# Substitutions in a nanobody against a DUF4286 family protein

The target is a DUF4286 family protein from the Bacteroidota/Chlorobiota group.

Target sequence: MIYEVTVRVESHRNGDWVMWIHPHVSRVLATGCFHKATVEQALTNEPADIYEYVIRYSFCHLNDFYRYERDHAAAMRLEGIQFFGNAISATRRLLKQIS

Starting nanobody, numbered sequentially rather than by an antibody scheme: DVQLVESGGGLVQPGGSLRLSCAYSGSGVIIIIVDWYRQAPGKERELVAGIERGGPGYADSTNYADSVKGRFTISRDSAKNTVYLQMNSLKPEDTAVYYCNAVAMRGSTFELYWGQGTQVTVSS

A model of the two together, with the target as the first chain:
Amino acid sequence: MIYEVTVRVESHRNGDWVMWIHPHVSRVLATGCFHKATVEQALTNEPADIYEYVIRYSFCHLNDFYRYERDHAAAMRLEGIQFFGNAISATRRLLKQIS
Amino acid sequence: DVQLVESGGGLVQPGGSLRLSCAYSGSGVIIIIVDWYRQAPGKERELVAGIERGGPGYADSTNYADSVKGRFTISRDSAKNTVYLQMNSLKPEDTAVYYCNAVAMRGSTFELYWGQGTQVTVSS
Repeated sequence: MIYEVTVRVESHRNGDWVMWIHPHVSRVLATGCFHKATVEQALTNEPADIYEYVIRYSFCHLNDFYRYERDHAAAMRLEGIQFFGNAISATRRLLKQIS
Repeated sequence: DVQLVESGGGLVQPGGSLRLSCAYSGSGVIIIIVDWYRQAPGKERELVAGIERGGPGYADSTNYADSVKGRFTISRDSAKNTVYLQMNSLKPEDTAVYYCNAVAMRGSTFELYWGQGTQVTVSS
């Protein structure tokens, strides 16, 4: 199962975000709720001053995600808000592999 | 493939010392975070100490449970992909199986690994 986070980053903060995201993803994994993550840049058409990234966190059981949402999610989201404010925005969805 | 191996456990008298090692094997892997946990019989696993890799030119960040501050020291040897837990002034209540847990990066992929554990016994 995948917890997908799509992040849009204003270009003037993009360099900071690229350096910041590695330790941030590592701290999310250290919660023990997810066992793997990938970080990728979207190559689709975006406004010239916006970058888009997709972070995919892998987990085995819905209870792992429920534990993350209950115990950790607010703190992890606050890390991004405190450092970037309105320069980033994010959307989130859960995905199940069907093949 | 990637393996995470603890070593250095054993039997020691109260007041003694042990050094645990958490070695990581795998080509092209960077260890980002290592946490040591311990679990005594009939108890929940608890965080003991953690170390997060600093960036180039930056020091590593460390943290400790209150019960071990001043007695335990976590450190990293980046050339050997190994994290150490130096345990001094050991007490009977430190008796547990000690596990290392690591977040590692290869390319754009991050993975969480658990070791198999190493027994530490402090007997009076």

All structures here are models, and the binding effects estimated from them have not been tested by experiment.

## Trial 1: S108Y

S108, in the nanobody's CDR3, forms a main-chain hydrogen bond with target V39. With tyrosine there, predicted affinity is lower, so the starting sequence remains the working design. The bond survives and the ring finds no partner, so the contacts leave the loss unexplained.

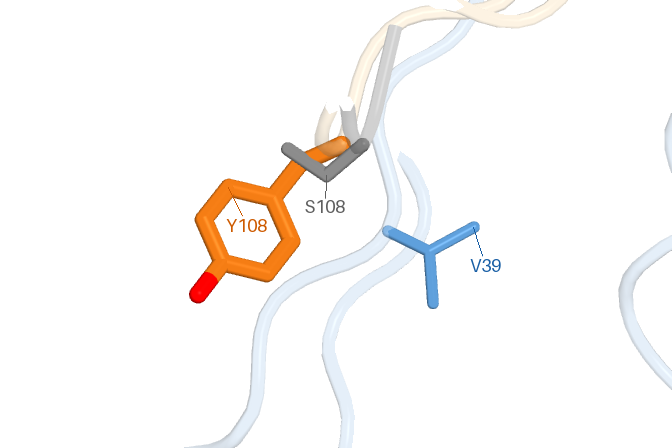
S108Y beside target V39, with the old side chain gray, the new one orange and the target blue. Each close-up shows one of several predicted models, with close polar atoms joined by dashes; the discussion ignores those that don't recur across predictions.

## Trial 2: L112R

CDR3 residue L112 rests against target H35, and their backbones hydrogen-bond. Arginine leaves predicted binding essentially unchanged and is not kept. It preserves the backbone pairing, touches target G32 and hydrogen-bonds to the main chain of target L29. Its aliphatic stem may stand in for leucine.

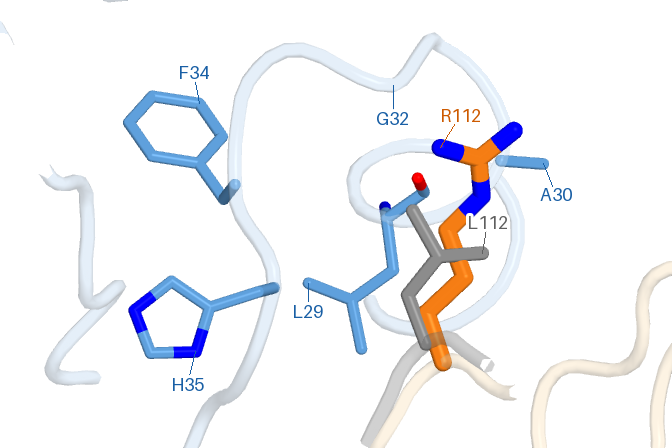
L112R among target L29, G32 and H35.

## Trial 3: L112N

The same leucine against target H35 now becomes asparagine. This is a far poorer predicted binder, and it cannot be placed reliably on the target. A short polar side chain probably lacks the nonpolar reach that leucine and arginine share.

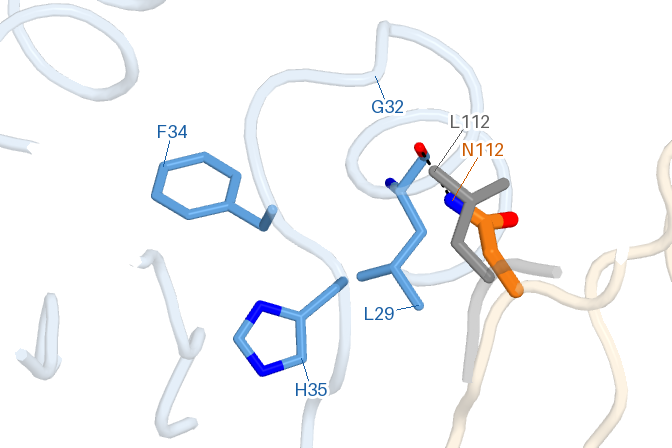
L112N with target L29, G32, F34 and H35.

## Trial 4: L112F

Phenylalanine replaces L112, putting an aromatic ring next to target H35. Predicted binding is greatly reduced, and no dependable binding mode emerges. Hydrophobicity alone seems insufficient: a rigid ring may not fit where a more flexible chain does.

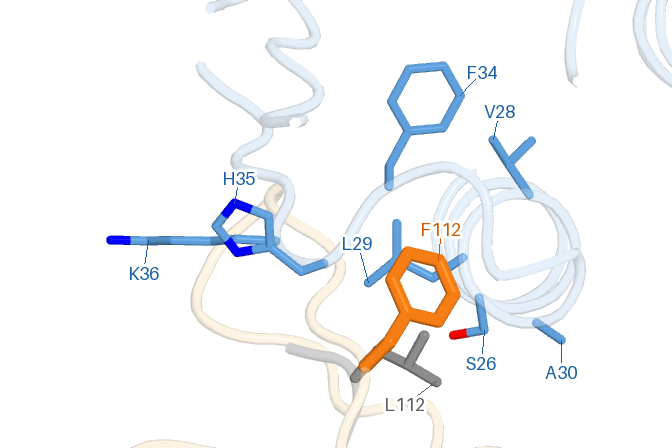
L112F laid onto the working design's pose, near target L29, F34 and H35.

## Trial 5: I33D and L112Q

I33 in CDR1 lies against the target helix at S26, R27 and A30. It becomes aspartate, while L112, beside target H35, becomes glutamine. Predicted affinity is far lower, and the arrangement of the complex is uncertain. Both substitutions make a nonpolar contact residue polar, and either could be responsible.

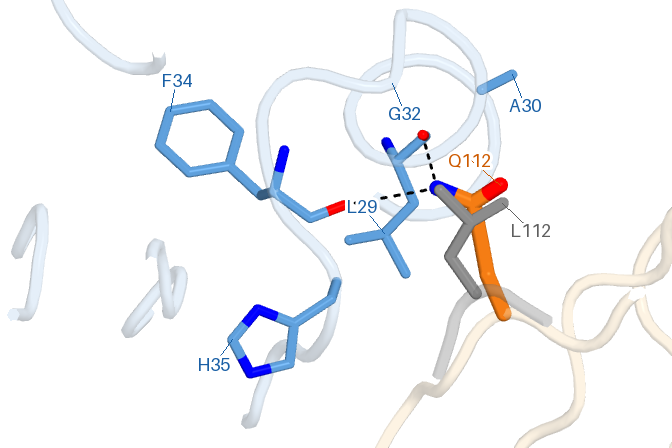
L112Q near target L29, G32 and H35.

## Trial 6: D35L and F110I

D35 in CDR1, which only grazes target A30, becomes leucine. Isoleucine replaces CDR3 residue F110, which contacts target H22, V25 and A37 and pairs with the A37 backbone. The result is a much poorer predicted binder with no well-defined placement. A β-branched residue may fill the ring's space badly, though D35L could also be at fault.

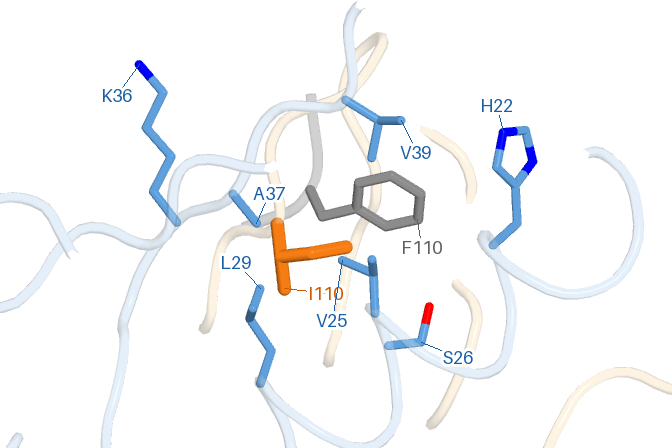
F110I laid onto the working design's pose, near target H22, V25 and A37.

## Trial 7: D35S

Nanobody D35, with its glancing contact to target A30, changes alone to serine. Predicted binding is greatly improved, and this becomes the working design.

Serine is just as peripheral, and the new contacts appear elsewhere. Framework Y37 hydrogen-bonds to the backbone of target A30, framework E44 forms a salt bridge with target R70, and L112 reaches target L29, while nanobody E111 leaves target K36. Removing a carboxylate that is costly to bury may let this face settle against the target.

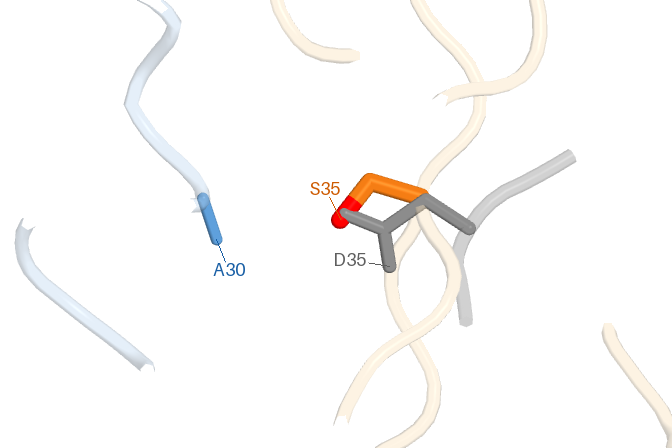
D35S beside target A30.

## Trial 8: S108D

In the new working design, S108 only brushes the target strand at A37, T38 and V39. Aspartate gives about the same predicted affinity, so serine stays. The carboxylate is equally remote from the strand and apparently has nothing to engage.

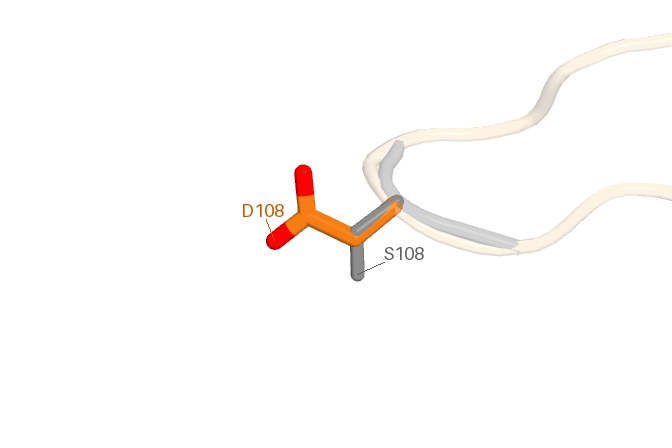
S108D, with no target residue near enough to draw.

## Trial 9: I33V and V103T

Valine shortens I33, which covers target S26, R27 and A30. Threonine puts a hydroxyl on CDR3 position 103, where valine meets target S26, L29 and A30. Together they sharply reduce predicted binding.

V33 now touches target P23 and S26, and T103 hydrogen-bonds to S26, but neither reaches A30. The framework bonds from Y37 and E44 vanish, although S108 gains hydrogen bonds to target V39 and E40. Nonpolar coverage around A30 seems worth more than these polar gains.

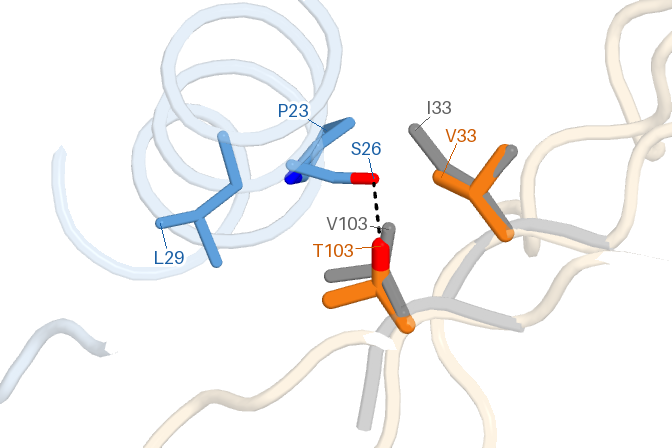
I33V and V103T near target P23, S26 and L29, with the old binder laid onto the new pose.

## Trial 10: T109V and F110L

In CDR3, T109 leans on target K36 and becomes valine, while F110, against target H22, V25 and A37, becomes leucine. Predicted binding holds roughly steady, and neither substitution is kept. V109 adds contact with target T38, and L110 retains H22, V25 and the backbone bond to A37. In this pairing, at least, an aromatic ring appears dispensable.

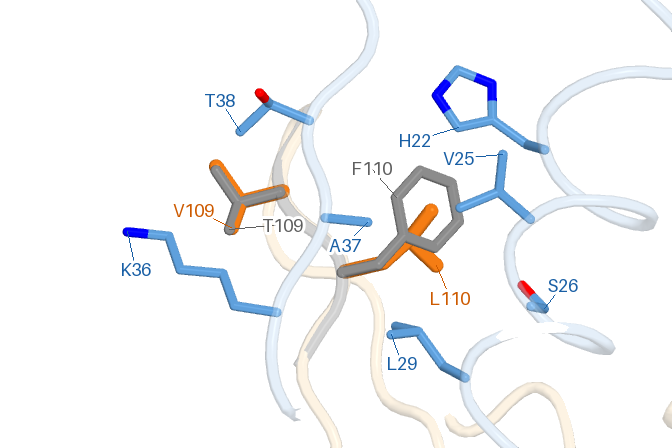
T109V and F110L with target H22, V25, K36, A37 and T38.

## Trial 11: E52F

E52 in CDR2 forms a salt bridge with target R27. Substituting phenylalanine makes a far poorer predicted binder, whose position on the target is unresolved. The likely cost is the loss of a countercharge for that arginine.

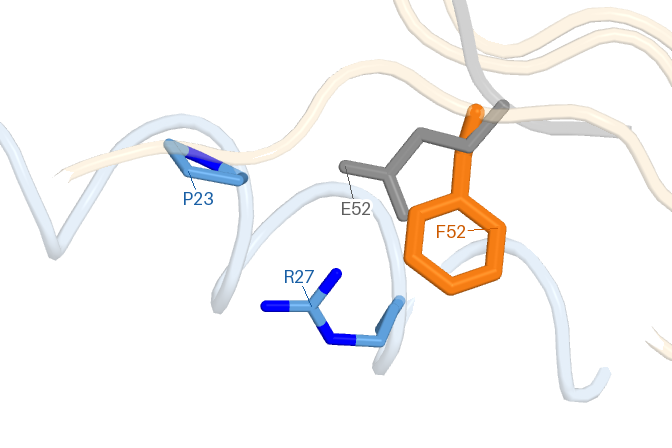
E52F near target P23 and R27.

## Trial 12: I32M and G54K

Methionine replaces CDR1 residue I32, which touches target S26, and lysine replaces CDR2 residue G54, which has no consistent partner. Predicted affinity is higher, and both enter the working design.

M32 still meets S26, and S108 regains its backbone bond to target V39. K54 sits near target R27, a like-charge pairing that should be unfavorable. The local contacts do not explain the gain, and neither substitution can be credited alone.

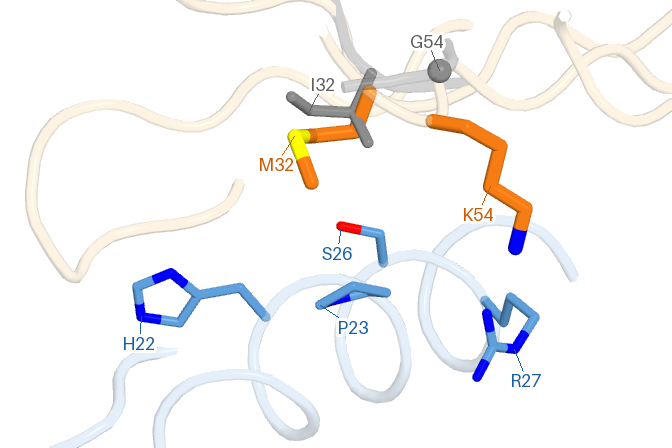
I32M and G54K with target H22, P23, S26 and R27.

## Trial 13: M32L and E52F

M32, against target S26, becomes leucine, and E52, the partner of target R27, again becomes phenylalanine. Predicted binding falls steeply, leaving no trustworthy model of the complex. E52F did similar damage alone, so this says little about leucine at position 32.

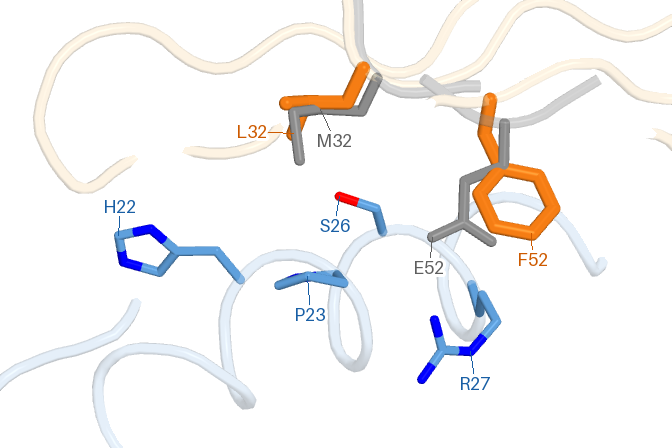
M32L and E52F near target S26 and R27.

## Trial 14: S108R and F110E

Arginine replaces S108, which pairs with the backbone of target V39, and glutamate replaces F110, which lies among target H22, V25 and A37. Predicted affinity is much lower, and the binding geometry is uncertain. Burying a charge in that largely nonpolar site is a plausible cause, though the arginine may contribute.

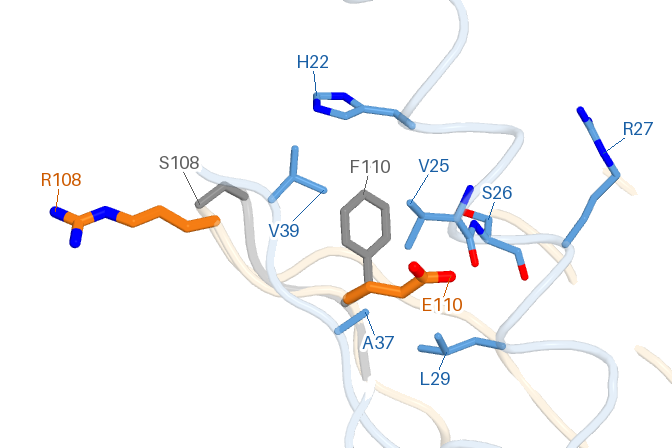
S108R and F110E laid onto the working design's pose, near target H22, V25, A37 and V39.

## Trial 15: M105R

CDR3 residue M105 lies against target H22. With arginine, the nanobody is neither a better nor a poorer predicted binder, and methionine stays. R105 makes the same contact, presumably because its long stem mimics methionine.

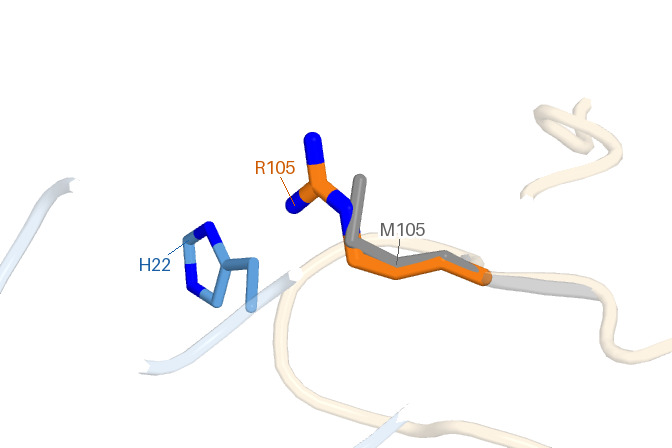
M105R beside target H22.

## Trial 16: E52R and L112N

E52, salt-bridged to target R27, becomes arginine, and L112, now touching target L29, G32 and H35, becomes asparagine. Predicted binding is strongly reduced. R52 sets a positive charge against R27, while N112 hydrogen-bonds to the backbone of target L29 and F34 but loses G32. Given the earlier single substitutions at these positions, both probably hurt.

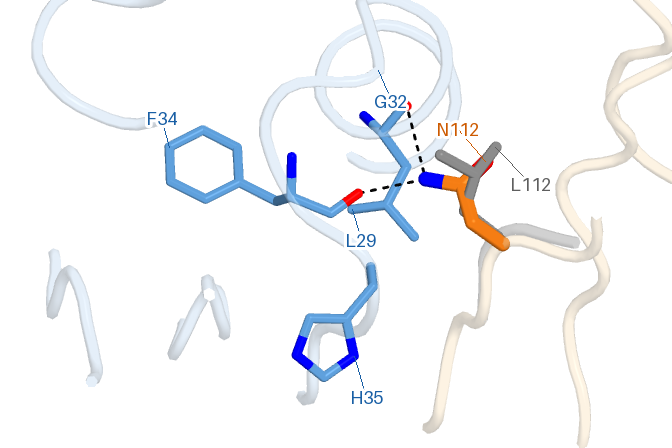
L112N among target L29, G32, F34 and H35.

## Trial 17: M105R and S108D

Arginine again replaces M105 against target H22, now with aspartate replacing S108, the backbone partner of target V39. The pair gives a better predicted binder and is kept.

Both R105 and D108 hydrogen-bond to H22, and D108 rests against V39 while retaining the backbone bond. Each substitution was neutral alone, although S108D was tried on an earlier working design. They may cooperate, with their opposite charges helping to position them around the histidine.

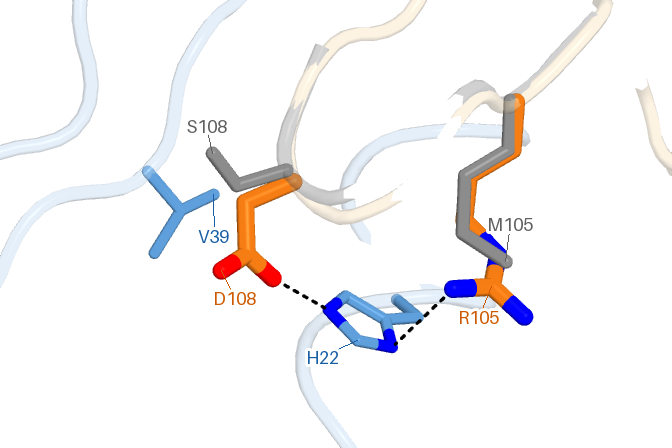
M105R and S108D with target H22 and V39.

## What this target wants from a binder

The best design carries I32M, D35S, G54K, M105R and S108D, and its predicted affinity is far higher than that of the starting nanobody.

Final sequence: DVQLVESGGGLVQPGGSLRLSCAYSGSGVIIMIVSWYRQAPGKERELVAGIERKGPGYADSTNYADSVKGRFTISRDSAKNTVYLQMNSLKPEDTAVYYCNAVARRGDTFELYWGQGTQVTVSS

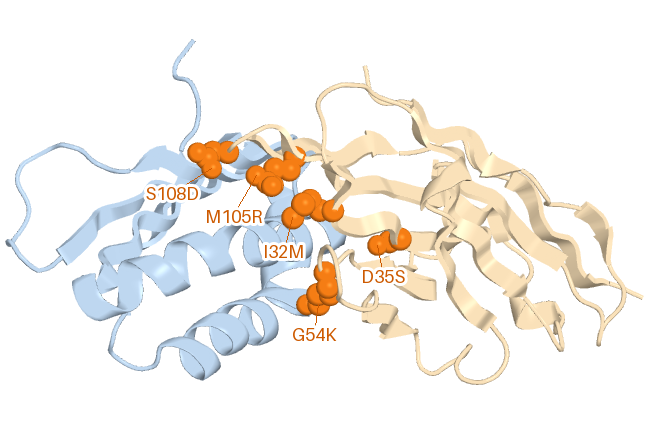
The final complex, with the target pale blue, the binder pale orange and side chains that differ from the start as orange spheres.

The predictions favor a CDR3 whose backbone at 108, 110 and 112 pairs with the target strand at V39, A37 and H35. Position 110 suits phenylalanine, or leucine alongside T109V, and 112 suits leucine or arginine. Over the target helix from S26 to A30, they favor nonpolar M32, I33 and V103, with E52 balancing target R27.

The largest predicted gain comes from small, neutral serine at nanobody position 35, which accompanies new framework contacts from Y37 and E44. R105 and D108 are favored together around target H22.

The predictions argue against tyrosine at 108, asparagine or phenylalanine at 112, and giving up the acid at 52. Charge at 33 or 110, and reduced nonpolar coverage at 33 and 103, also look unfavorable, though that evidence comes only from paired substitutions.